The target is the polymerase nucleotidyl transferase domain-containing protein from the Terrabacteria group.

Target sequence: MAKIQNMKRDEAIAILTTYHESLKGFGVKSLFIFGSVARNEARLDSDVDLLVEFDKPVGLFTFIRLQRYLESILGCSVDLGTPDSVKSYLQDSVFKDVIRAI

Starting nanobody, numbered sequentially rather than by an antibody scheme: QLQLVESGGGLVQAGGSLRLSCTASGSVLRMGWFRQGPGKEREFVAYILWEVGATYYADSVKGRFTISRDNAKNTLYLQMNSLKSEDTAVYYCAAKSQGSSSLFDVWGKGTRVTVSS

Here is the predicted structure of the unmutated complex.
Amino acid sequence: MAKIQNMKRDEAIAILTTYHESLKGFGVKSLFIFGSVARNEARLDSDVDLLVEFDKPVGLFTFIRLQRYLESILGCSVDLGTPDSVKSYLQDSVFKDVIRAI
Amino acid sequence: QLQLVESGGGLVQAGGSLRLSCTASGSVLRMGWFRQGPGKEREFVAYILWEVGATYYADSVKGRFTISRDNAKNTLYLQMNSLKSEDTAVYYCAAKSQGSSSLFDVWGKGTRVTVSS
């Protein structure tokens, strides 16, 4: 009904780039966007799908704090994983769409 | 539990201006304004990403309405200029809290805006 603009790929990348220094504080080396936002096919309630690489291993609490931080700066739900966590049967579809944001 | 309290509605002549406010009692990921005119469905007006301040508008209000926020007061604003009779509606403040699957999961009670000719 009401036309609400979804998060666009370039908007997500711009926000993540702006907050790059804060993300380095969490130990983020690289951050990738994939899924419907990367394809600019996101629906109104789509999560932003992200893969993160860290400079060094982080604990579960840091991972959760990062996810919540990403949600706060993007203003939407975030599905955060690591490249190593992508199941083998999903690798082709995930990595086909992957775009480096940081 | 997150609560939203609107204020600023009233009667105004066409071409006039009005500013709505909405204070949130806790943290939000985004906030916005919706409205429901007589005999109409609730429609989107504008929203703002809370942390970064990026703004989004319905086509019908672009250039006339400005959404903004004051992080220190945890307060959302809607500046409405060049008001038209079709802007007559109950205006609702809405927010997305962290952990919600909805676009907006918390709603205010609404504040009535009447634009007279």

All structures and effects here are computed predictions, not measurements, and real binding may differ.

Step 1 is R30->Q, at a binder arginine that hydrogen bonds to the backbone of target G75. According to the structural model, this substitution decreases binding. The variant cannot be placed reliably on the target, so its contacts are unknown; glutamine may lack the reach or charge needed here. The starting sequence remains the working design, on which the next variant is built and against which it is compared.

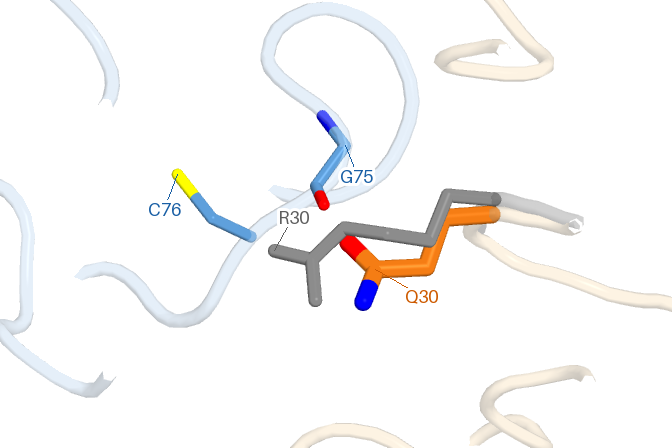
R30->Q laid onto the earlier pose near target G75 and C76, with the old side chain gray, the new one orange and target residues blue. These views use one predicted model apiece and draw its polar contacts as dashes; some don't hold up in repeat predictions, and the text doesn't count them.

Step 2 is E51->D + V52->L. Both original residues rest against target I73, and V52 also meets target Y19. The predicted consequence is that binding worsens. No dependable arrangement of the complex emerges, and the effect of the shorter acid cannot be separated from that of the bulkier leucine. Neither is kept.

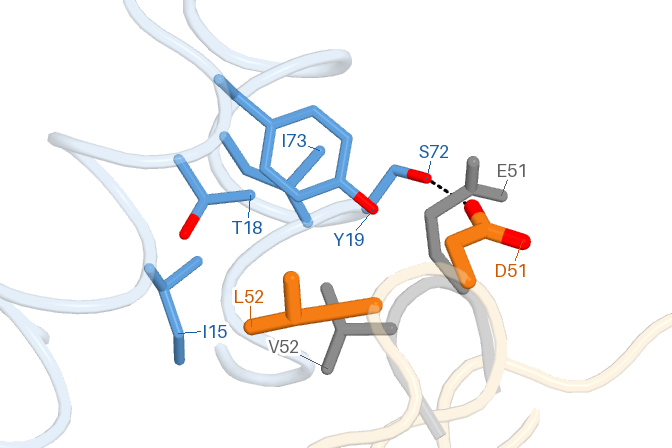
E51->D + V52->L, with target I15, T18, Y19, S72 and I73.

Step 3 is E51->V + Q98->R. Binder E51 lies against target I73, while Q98 leans on target R68 and hydrogen bonds to E71. Adding this pair should make binding tighter, and both enter the working design.

V51 contacts target S72 and I73, plausibly suiting the nonpolar isoleucine better than a charged glutamate does. R98 forms a salt bridge with target E71 and hydrogen bonds to S72 and the R68 backbone, but it also brings its positive charge close to that of R68. This step alone cannot assign the credit.

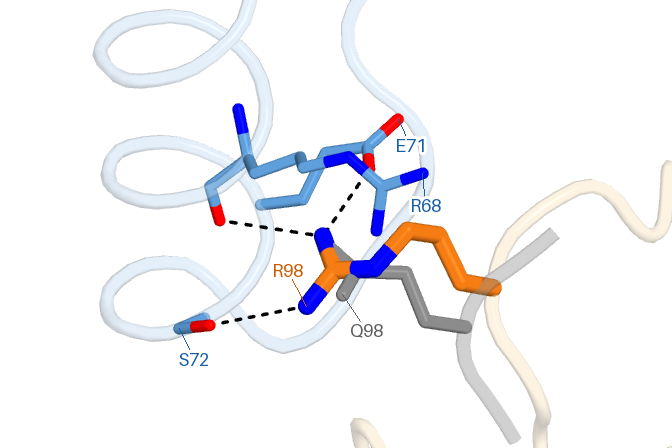
Q98->R, with target R68, E71 and S72.

Step 4 is R98->Q, which keeps V51 and reverts the arginine lying against target R68 and E71. The substitution enhances predicted affinity and is carried forward.

Q98 hydrogen bonds to target E71 and the R68 backbone, and still rests on R68. A neutral amide probably serves this mixed-charge helix without the repulsion that accompanies the salt bridge. The working design now differs from the start only by E51->V, which isolates valine as the helpful part of step 3.

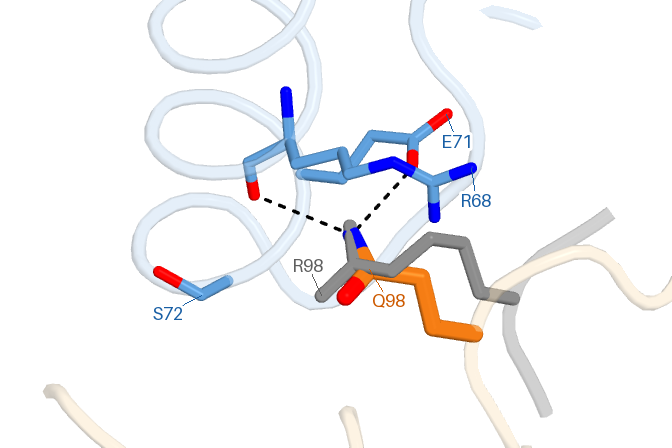
R98->Q, with target R68, E71 and S72.

Step 5 is L49->R, at a leucine that only grazes target M7, I15, L74 and G75. For binding, the change is predicted to be harmful, so L49 stays. Yet arginine rests on target M7, forms a salt bridge with E11 and hydrogen bonds to the L74 backbone. These added contacts do not explain the result, though stripping water from a charge in partly nonpolar surroundings may cost more than they return.

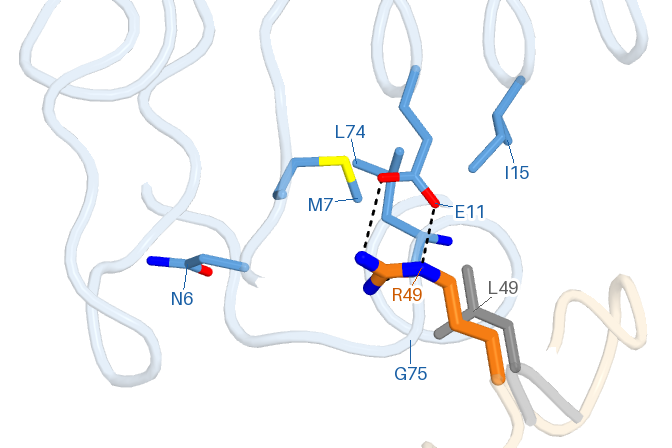
L49->R, with target N6, M7, E11, I15, L74 and G75.

Step 6 is Y47->N + V52->A + L103->A. Binder Y47 covers target I4 and hydrogen bonds to the Q5 backbone, V52 meets target I15, Y19 and I73, and L103 touches target L44. In the model, the combination increases binding, and all three join the working design.

N47 has no lasting contact, A52 retains target I15, and A103 meets target L44 and D45. Binder R30 and F104 also come to rest on L44. Smaller side chains may let the binder settle differently, but no single substitution can be credited.

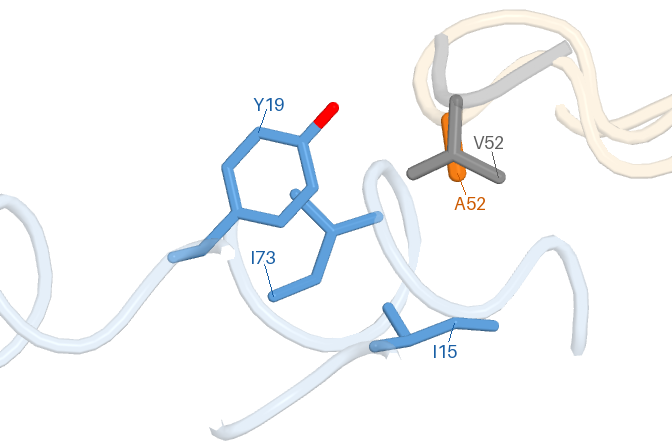
V52->A, with target I15, Y19 and I73.

Step 7 is K96->N, replacing a lysine that lies against target C76. Here the computed consequence is that binding worsens greatly, and K96 is retained. Asparagine only brushes target G75 and C76, and binder R30 loses its contact with target L44. Lysine carries a long hydrocarbon stem beneath its charge, which probably supplies packing that a short, polar side chain cannot.

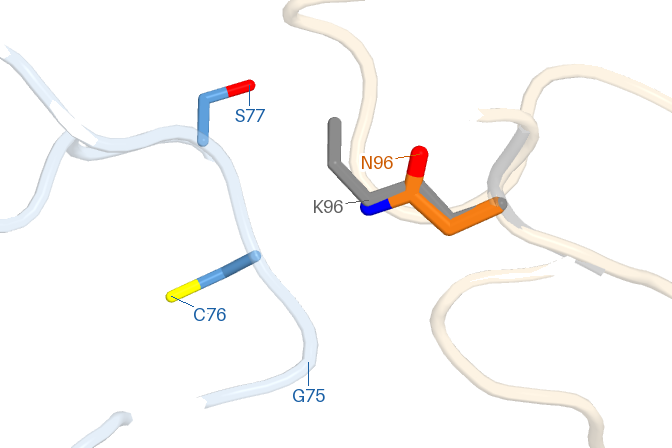
K96->N, with target G75, C76 and S77.

Step 8 is L29->R, at a leucine nestled against target E71, G75 and C76. Putting arginine here should make binding far weaker, so the working design keeps L29. The model finds no convincing placement for the variant. Although target E71 offers an opposite charge, the site seems better suited to compact, nonpolar packing.

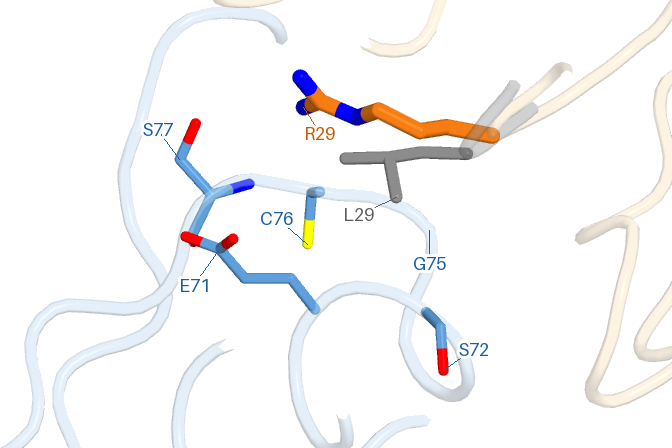
L29->R, with target E71, S72, G75, C76 and S77.

Step 9 is Y56->I + K96->E. The tyrosine lies across target Q5 and E11, and the lysine against target C76. The pair sharply reduces predicted affinity and is set aside. There is no trustworthy complex from which to read new contacts. Step 7 makes the loss of lysine a plausible cause, but removing the aromatic ring may also contribute.

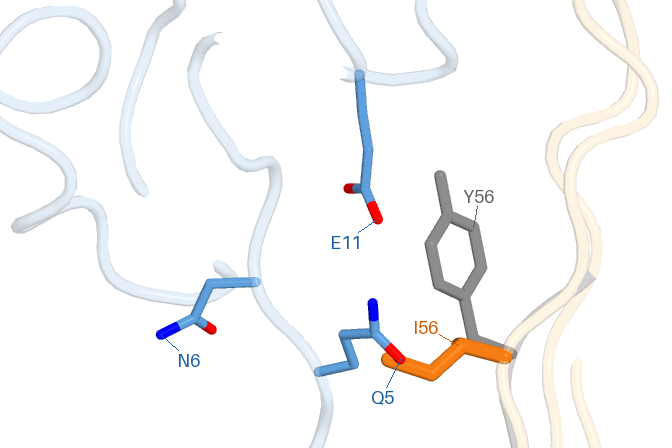
Y56->I laid onto the earlier pose, with target Q5, N6 and E11.

Step 10 is S100->Y, at a serine whose backbone hydrogen bonds to target S77. For binding, this is expected to be harmful, and serine stays. Tyrosine makes only glancing contact with S77. Binder Q98 also loses its hydrogen bonds to target R68, and binder R30 its packing against target L44. The large ring probably shifts the loop: even a contact made through the backbone can depend on the side chain.

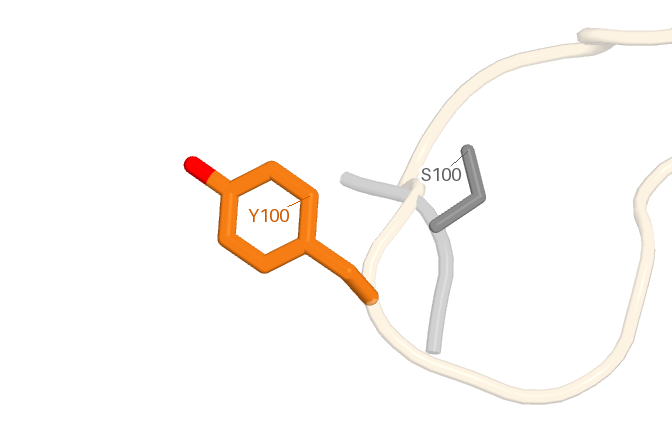
S100->Y, with no target residue near enough to be drawn.

Step 11 is Q98->S. In the working design, this glutamine rests on target R68 and hydrogen bonds to both R68 and E71. According to the model, serine decreases binding, so Q98 remains. S98 holds no persistent contact, and binder R30 again parts from target L44. Serine can form hydrogen bonds too, but it is probably too short to reach this helix.

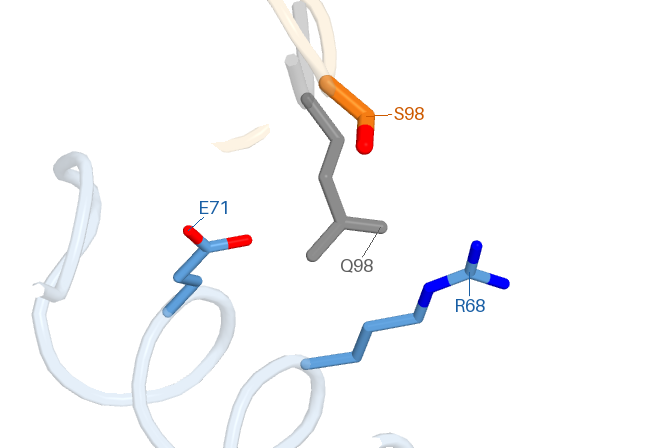
Q98->S, with target R68 and E71.

Step 12 is N47->Y, returning tyrosine to a position where asparagine has no stable contact with the target. The predicted result is that binding improves, and Y47 is carried forward.

The ring lies against target I4 and L44, and the hydrogen bond to the Q5 backbone returns. Tyrosine likely suits this site by offering a broad nonpolar face together with a polar tip. The gain in step 6 thus appears to have come from one or both alanines, despite the asparagine that accompanied them.

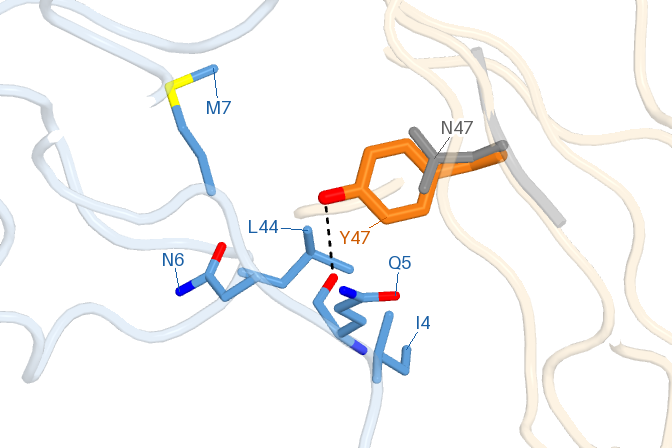
N47->Y, with target I4, Q5, N6, M7 and L44.

Step 13 is V51->I + Q98->L + A103->S. Binder V51 contacts target Y19, S72 and I73, Q98 hydrogen bonds to target E71 and the R68 backbone, and A103 touches target L44. Together these substitutions should make binding weaker, and none is kept.

I51 has the same partners as valine, while S103 keeps target L44 and adds a hydrogen bond to the D45 backbone. L98 has no sustained contact. Its inability to replace the amide's hydrogen bonds is a likely cause, though it is not tested alone.

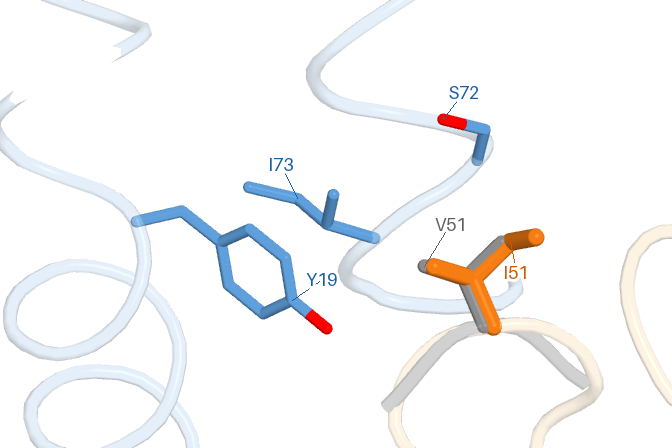
V51->I, with target Y19, S72 and I73.

Step 14 is F104->E, at a phenylalanine resting on target L44. The substitution greatly reduces modelled affinity, so F104 stays. Glutamate does not engage the target. Binder Y56 gains packing against target E11, but binder V51, A52 and A103 lose their contacts with target Y19, I15 and L44, respectively. A charge is a poor partner for leucine, and the scattered losses suggest that the ring helps seat the whole binder.

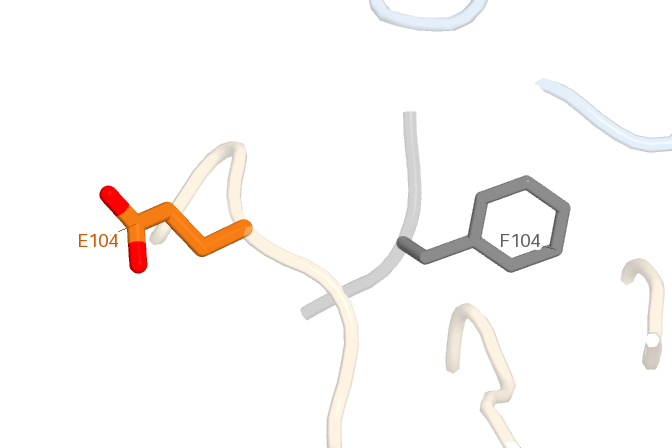
F104->E, with the old binder laid onto the new pose and no target residue near enough to be drawn.

Step 15 is L49->S + A103->I + F104->V. Binder L49 lightly touches target M7, I15, L74 and G75, while A103 and F104 both meet target L44. For predicted binding, the combination is very harmful, and the working design is unchanged.

S49 skims target L74 and G75, I103 contacts target L44 and D45, and V104 has no regular partner. Binder Y47 trades target I4 and Q5 for a hydrogen bond to N6, and the packing of binder Y56 moves from target Q5 to E11. Losing the F104 ring would fit step 14 as an explanation, but any of the three could contribute.

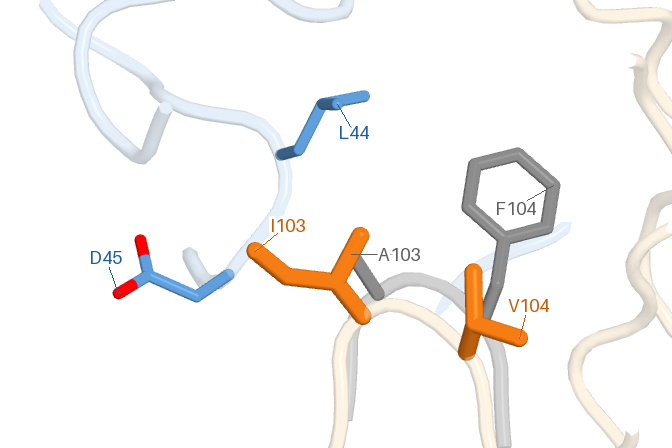
A103->I + F104->V, with target L44 and D45.

Step 16 is V51->I alone, at the valine touching target Y19, S72 and I73. According to the model, it leaves binding essentially unaffected, and the working design keeps valine. Isoleucine meets the same residues, so its extra carbon seems to be tolerated without adding much. This points to position 98, position 103 or both as the source of the decline in step 13.

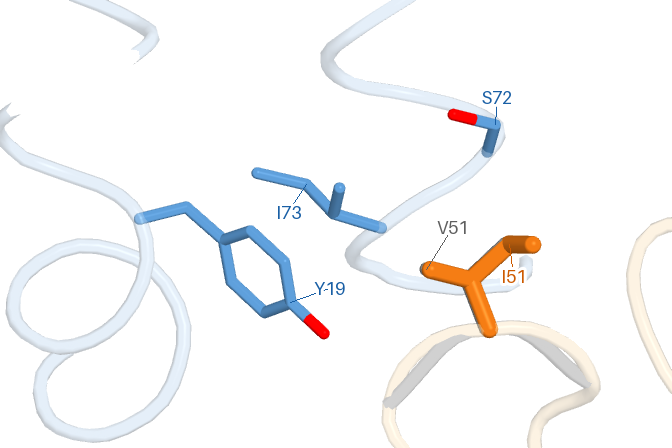
V51->I, with target Y19, S72 and I73.

Step 17 is K96->V + Q98->E + A103->Y. Binder K96 contacts target C76, Q98 bonds to target R68 and E71, and A103 sits against target L44. The expected consequence is that binding worsens severely, so the set is dropped.

Neither V96 nor E98 maintains contact, and Y103 only grazes target D45. Binder L29 also loses target E71, and binder R30 loses target L44. A shortened side chain at 96, an acid near target E71 and extra bulk at 103 are all plausible causes that cannot be separated here.

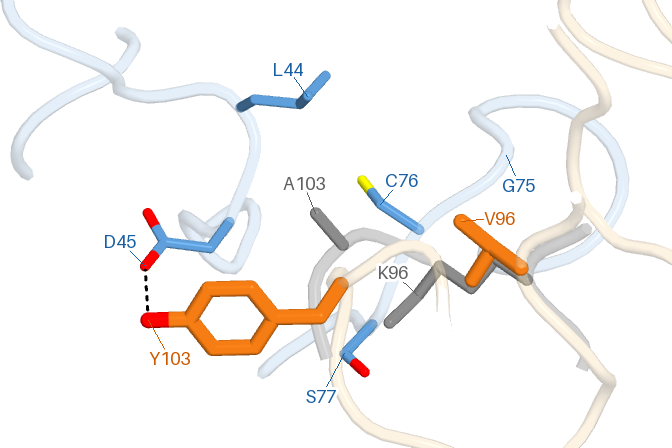
K96->V + A103->Y, with target L44, D45, G75, C76 and S77.

Step 18 is R30->M + V51->Y + K96->L. Binder R30 now lies against target L44 and hydrogen bonds to its backbone, V51 meets target Y19, S72 and I73, and K96 touches target C76. Adding these substitutions should make binding much weaker, and none is adopted. The modelled complex is too uncertain to interpret. Positions 30 and 96 have each been sensitive alone, and tyrosine may be too large for position 51.

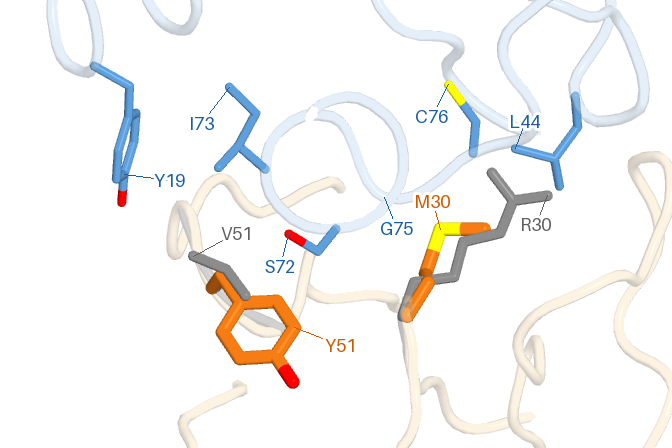
R30->M + V51->Y laid onto the earlier pose, with target Y19, L44, S72, I73, G75 and C76.

Step 19 is Y56->S + F104->W. Binder Y56 rests on target Q5 and hydrogen bonds to E11, while F104 contacts target L44. The pair reduces predicted affinity and is not kept. S56 has no consistent contact, W104 only brushes target I4 and L44, and binder Y47 loses its hydrogen bond to the target Q5 backbone. Serine is probably too short, and tryptophan may fit less neatly than phenylalanine, but their shares are unknown.

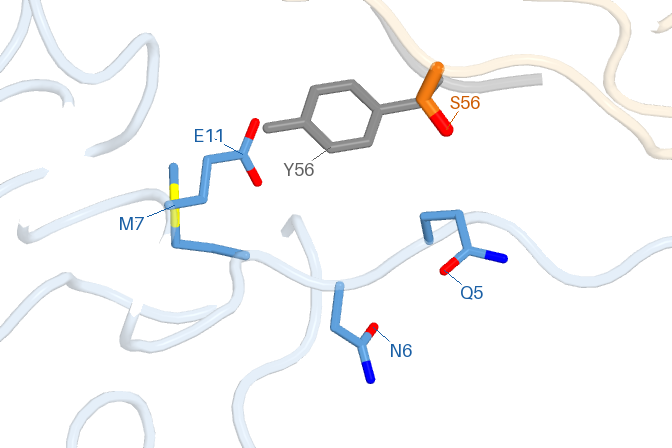
Y56->S, with target Q5, N6, M7 and E11.

The best variant in the series is the working design from step 12, which differs from the start by E51->V + V52->A + L103->A. It ranks far above the start in predicted binding, and its interface is modelled with confidence.

Final sequence: QLQLVESGGGLVQAGGSLRLSCTASGSVLRMGWFRQGPGKEREFVAYILWVAGATYYADSVKGRFTISRDNAKNTLYLQMNSLKSEDTAVYYCAAKSQGSSSAFDVWGKGTRVTVSS

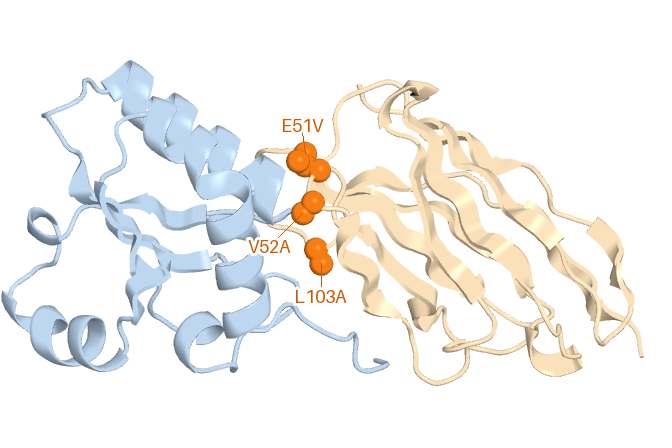
The whole final complex, with the target pale blue, the binder pale orange and the side chains that differ from the start as orange spheres.

Against this target, the predictions favor modest nonpolar side chains at binder positions 51, 52 and 103. Valine or isoleucine at 51 suits target Y19, S72 and I73. Alanines at 52 and 103 meet target I15 and L44, although their benefit is seen only jointly. Aromatic residues carry another part of the interface: Y47 against target I4, Q5 and L44, F104 against target L44, and Y56, never varied alone, against target Q5 and E11. Binder F34 and F44 also contact target I4 but are untested.

Along the target stretch from R68 to S77, the favored binder residues are leucine at 29 for nonpolar packing, a long lysine at 96, a neutral, hydrogen-bonding glutamine at 98 and a small serine at 100. Arginine is preferred at 30, where it reaches the backbone of target L44.

The predictions disfavor arginine at 29, 49 or 98, glutamate at 104, shorter side chains at 30, 47, 96 or 98, and a bulky ring at 100. At both 49 and 98, they prefer a neutral side chain that suits its surroundings to one that adds a salt bridge.